The starting design is a nanobody that sets all three CDR loops against a largely helical surface of its target, a DUF7674 domain-containing protein from Gammaproteobacteria.

Target: MCESRDKFCEDVKAKFPQVKEMVEIEYQKRWADYDEKFYSYTWFEALANAINGEMQKSTDPIKYVDLFDFIRYSYLTGTDDIKQTVDVAFVENLFWLISADKARPYWSVLPETLKDLYVKFHRRTPL

Starting design: EVQLLESGGGEVQPGGSLRLSCAASGFTLEFRRMSWYRQAPGKQREWVSEIKYFGRTKYAESVKGRFTISRDNAKNTLYLQMSSLRAEDTAVYYCAKAAGSYYPGEAAHWGQGTLVTVKP

Residues are numbered sequentially along each chain, not by an antibody scheme. All structures and outcomes are computed, not measured.

The binder's R32 and K97 form salt bridges with target E92, and its R33 with target E45. CDR2 lies against target Y39 and Y41, and CDR3 against target W96. This design is the first baseline, and a variant replaces the baseline only by improving on it.

The first variant combines R32->A and Y53->V. Besides its salt bridge, R32 contacts target V88, while Y53 hydrogen-bonds to target R5 and rests on Y41. The pair yields a binder predicted to grip far less firmly than the baseline. No reliable pose emerges, and the loss cannot be divided between the substitutions.

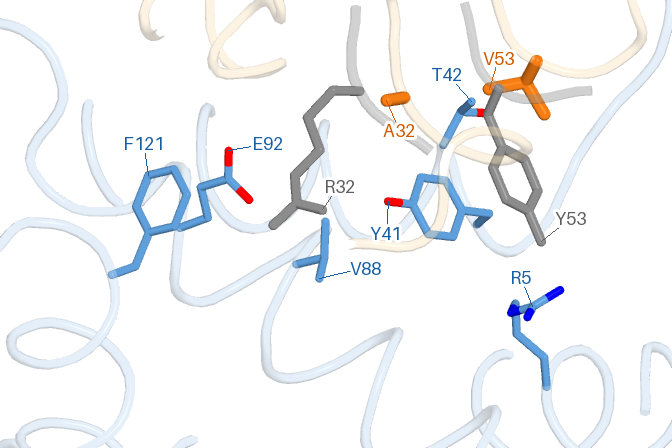
R32->A and Y53->V near target R5, Y41, V88 and E92, with old side chains gray, new ones orange and target residues blue. Throughout, dashed lines are the polar contacts of just the one model drawn; the text follows the consensus of the predictions, so the two can differ.

G100->S and A108->Q alter CDR3, where the G100 backbone hydrogen-bonds to target N93 and A108 touches target W96. According to the prediction, the binder is about as good at holding the target as before. Both new residues keep those partners, suggesting room for these side chains, although binder R33 loses its salt bridge. Neither is carried forward.

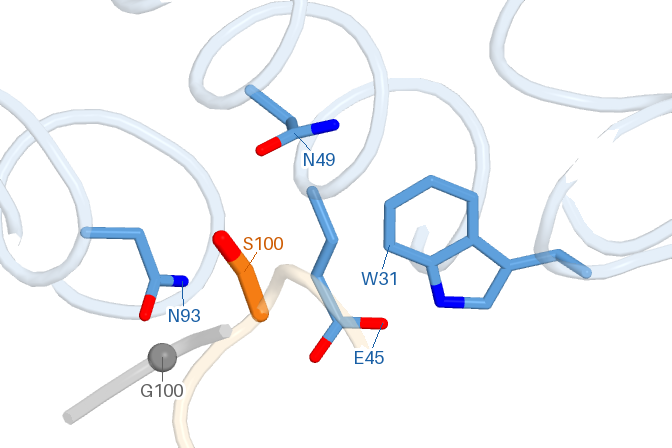
G100->S beside target N49 and N93.

R32->G alone removes the side chain that meets target V88 and E92. In modelled binding, the variant is inferior to the baseline. Its placement is uncertain, but the missing charge pair is a likely cause.

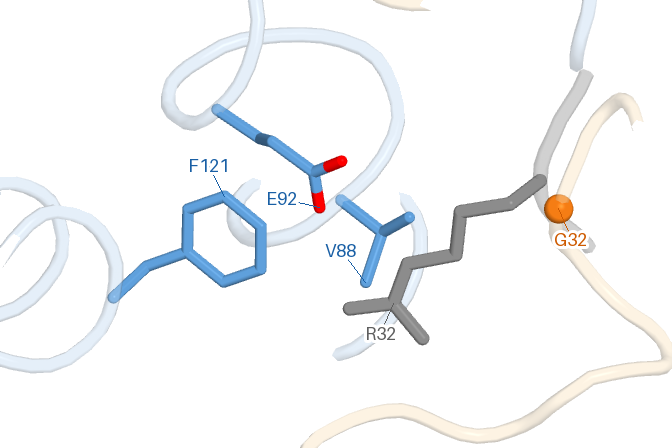
R32->G beside target V88, E92 and F121.

A99->G deletes a methyl group lying against target W96. This yields a binder expected to grip more firmly, and it becomes the baseline. G99 only grazes target N93 and W96, and binder E50 loses a hydrogen bond to target Y34, so the contacts do not explain the gain. Glycine may let the loop settle more comfortably.

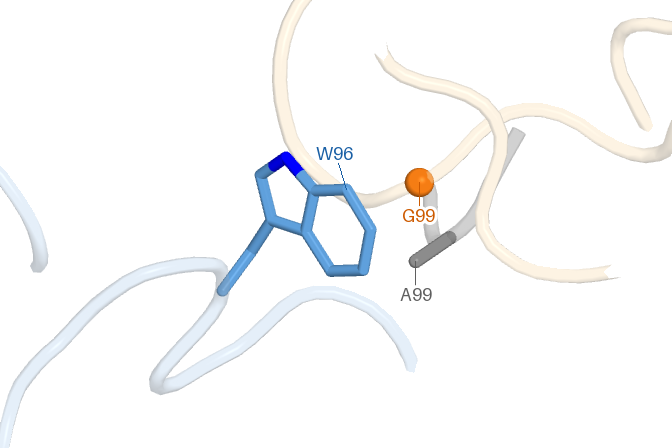
A99->G beside target W96.

R32->N puts a short, neutral amide in place of the arginine that reaches target V88 and E92. The prediction makes this binder far worse at holding the target. There is no dependable pose to inspect, but polarity alone apparently cannot replace arginine's length and charge.

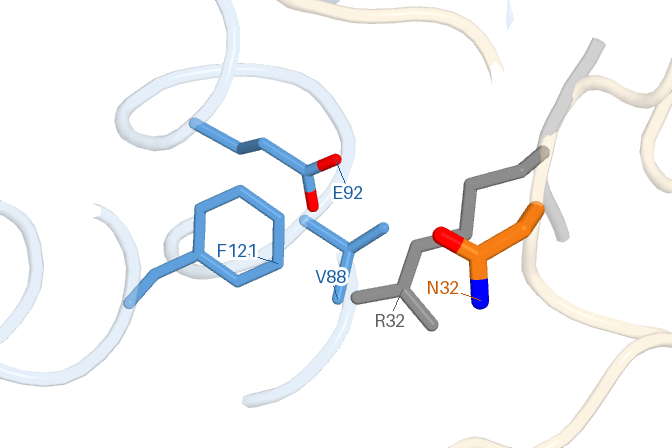
R32->N beside target V88, E92 and F121.

R56->F replaces a CDR2 arginine that, in the current baseline, forms a salt bridge with target D35. Computed binding is inferior to the baseline's. The ring lies against target Y39, and binder K97 gains contact with target F121, but these probably fail to repay the lost charge pair on an acidic loop.

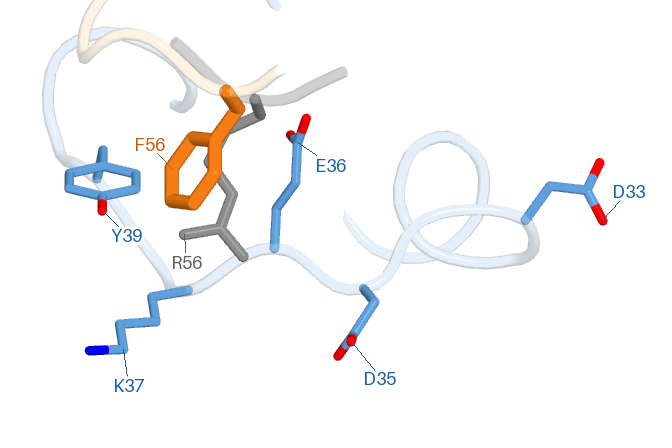
R56->F near target D33, D35, E36 and Y39.

F31->H and R33->M come together in CDR1. F31 touches target Y41 and Q84, with a backbone hydrogen bond to the former, and R33 pairs with target E45. The resulting binder is predicted to grip far less firmly. H31 keeps both neighbours and hydrogen-bonds to Q84 instead, while M33 merely brushes target R30. The lost salt bridge is a plausible cause, though neither substitution is tested alone.

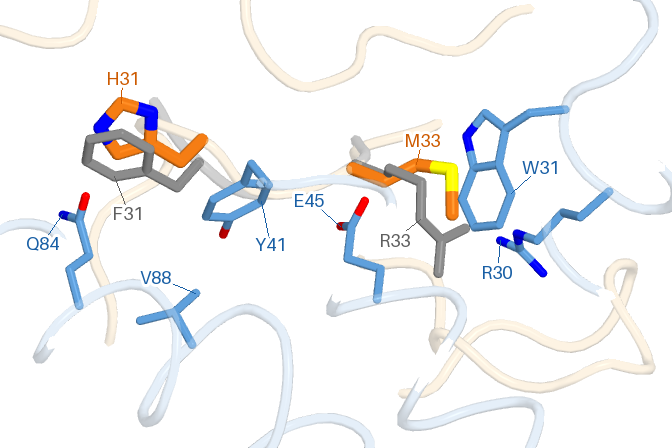
F31->H and R33->M near target R30, Y41, E45 and Q84.

G100->Y adds a large ring where glycine now sits lightly against target N49, N93 and W96. According to the prediction, the binder becomes far worse at holding the target. Tyrosine makes only glancing contact with target R30, N49 and W96, and binder Y103 loses its contact with R30. The ring probably disturbs the loop without finding a seat of its own.

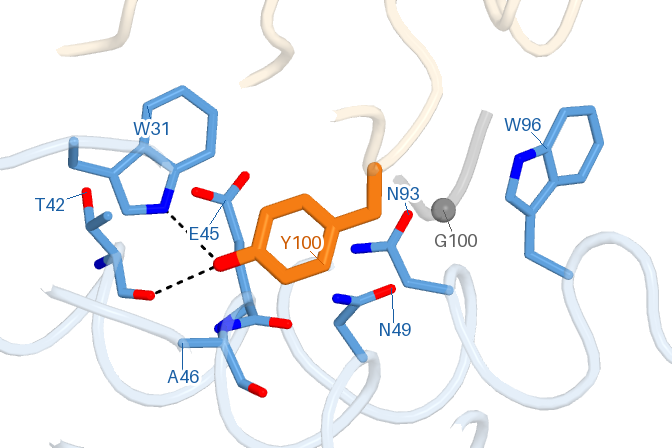
G100->Y among target N49, N93 and W96.

Y53->I removes the tyrosine that hydrogen-bonds to target R5 and leans on Y41. In predicted binding, the variant is about on par with the baseline, which stays. Isoleucine still covers Y41, while binder R56 gains a hydrogen bond to target T42 and binder F31 no longer packs against Y41. Hydrophobic contact may be enough at position 53.

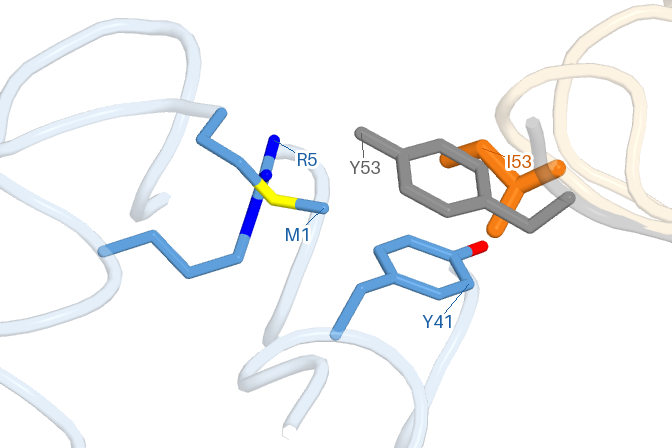
Y53->I beside target R5 and Y41.

F31->P and Y102->F change two loops, with F31 lying against target Y41 and Q84, and Y102 now against target W31. They yield a binder modelled to grip more firmly, and both enter the baseline. P31 loses the backbone hydrogen bond to Y41 but keeps both neighbours and adds target V88. F102 nestles among target R30, W31, T42, E45 and A46. Proline may stiffen CDR1, and shedding a hydroxyl may ease burial of the ring, but their contributions are not separated.

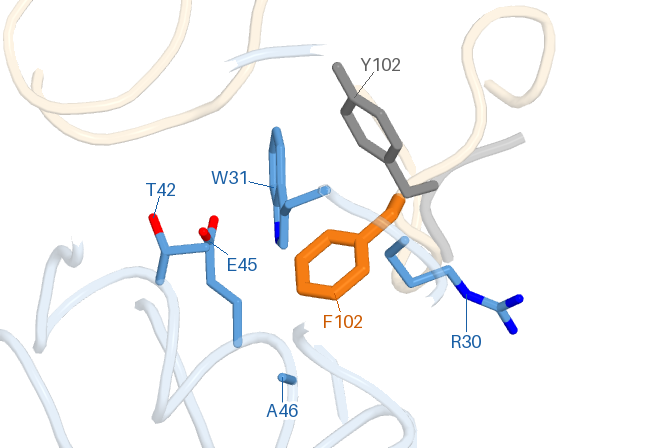
Y102->F among target R30, W31, T42, E45 and A46.

R33->Y replaces an arginine that only skims target E45 in this baseline. The prediction leaves the binder worse at holding the target. Tyrosine skims E45 too, so direct contacts offer little explanation. A positive charge near that glutamate may help even without a close salt bridge.

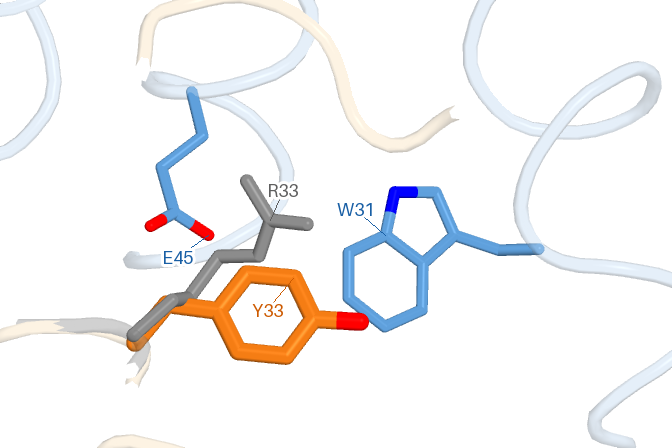
R33->Y beside target W31 and E45.

G100->L puts a branched hydrophobic side chain where glycine lightly meets target N49, N93 and W96. The variant's expected binding is inferior to the baseline's. Leucine presses against all three, and its backbone hydrogen-bonds to target R30. However, binder R56 loses its salt bridge to target D35, and binder F102 its contact with target E45. Making room for leucine seems to cost more elsewhere than it earns locally.

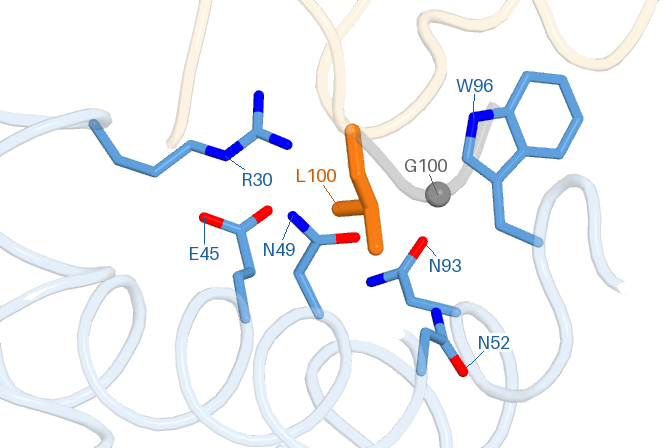
G100->L among target R30, N49, N93 and W96.

F102->G and Y103->K remove two CDR3 rings, the first contacting target R30, W31, T42, E45 and A46, the second R30 alone. The resulting binder is predicted to grip more firmly and becomes the baseline. G102 has only faint contact with target R30 and W31, while K103 still lies along R30. The backbones of binder G100 and S101 gain hydrogen bonds to target N49 and R30 respectively, and binder R33 now meets target W31. A slimmer loop may bring its backbone closer, though neither substitution can be credited alone.

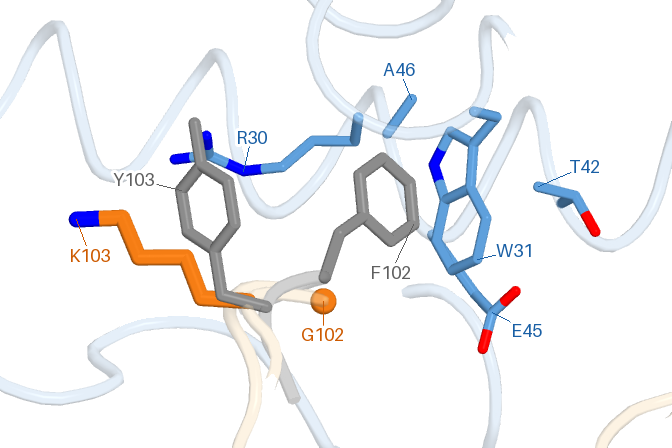
F102->G and Y103->K near target R30, W31 and E45.

G100->R introduces a long, positive side chain where the glycine backbone now hydrogen-bonds to target N49. According to the prediction, the binder is far worse at holding the target. R100 contacts target N49 and R30, bringing two positive charges together, and hydrogen bonds from binder S101 to R30 and from binder E106 to target W96 disappear. Repulsion probably compounds the problem of bulk suggested by tyrosine and leucine.

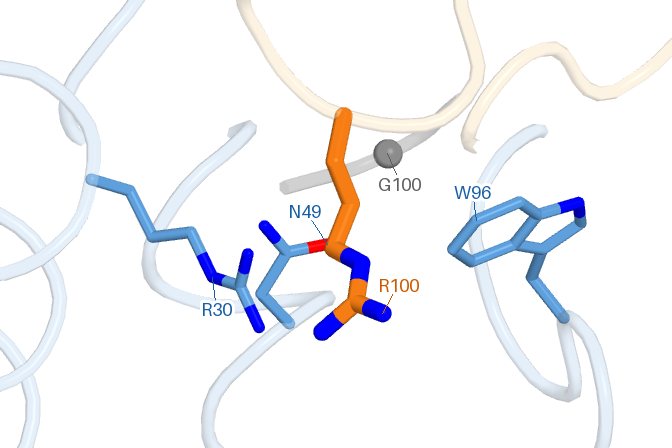
G100->R near target R30, N49 and W96, with the old binder laid onto the new pose.

R32->F and F54->W replace the arginine that meets target V88 and E92 and enlarge the ring resting on target Y39. In computed binding, the variant is far inferior to the baseline. It cannot be placed with confidence. Losing R32 could account for this, as the single substitutions there suggest, so the effect of W54 remains unknown.

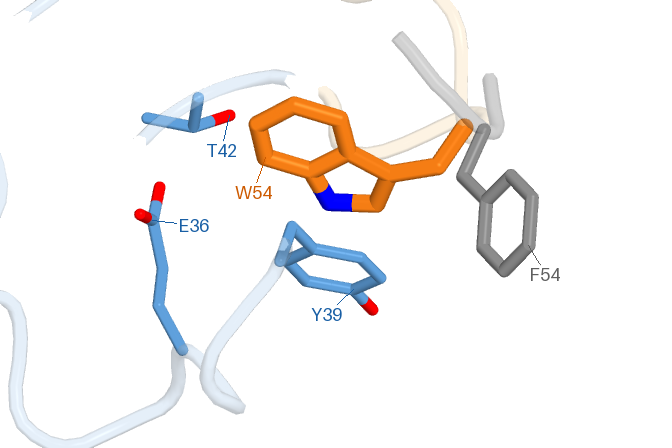
F54->W near target E36, Y39 and T42, with the variant laid onto the earlier design's pose.

The best design overall carries F31->P, A99->G, F102->G and Y103->K, position 102 having begun as tyrosine. It is predicted to bind far better than the start, and its interface is modelled with confidence.

Final design: EVQLLESGGGEVQPGGSLRLSCAASGFTLEPRRMSWYRQAPGKQREWVSEIKYFGRTKYAESVKGRFTISRDNAKNTLYLQMSSLRAEDTAVYYCAKAGGSGKPGEAAHWGQGTLVTVKP

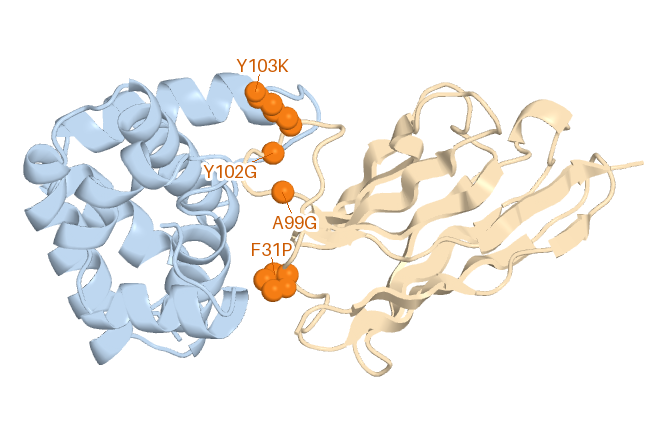
The final complex, with the target pale blue, the binder pale orange and side chains that differ from the start as orange spheres.

Against this target, the predictions favor positive side chains facing its acidic residues. Binder R32, paired with target E92, is the clearest case, since every variant lacking it fares worse. Arginine is also preferred at binder position 33, opposite target E45, and at 56, beside the acidic loop. Binder K58 and K97 add salt bridges but are untested. Against target Y41, position 53 accepts tyrosine or isoleucine, and proline fits at 31.

In CDR3, the predictions favor small residues that let the backbone approach the target: glycine at 99, glycine or perhaps serine at 100, and glycine at 102 together with lysine at 103. They argue against giving up the interface arginines and against bulk at position 100, whether aromatic, aliphatic or positively charged, next to target R30 and N49.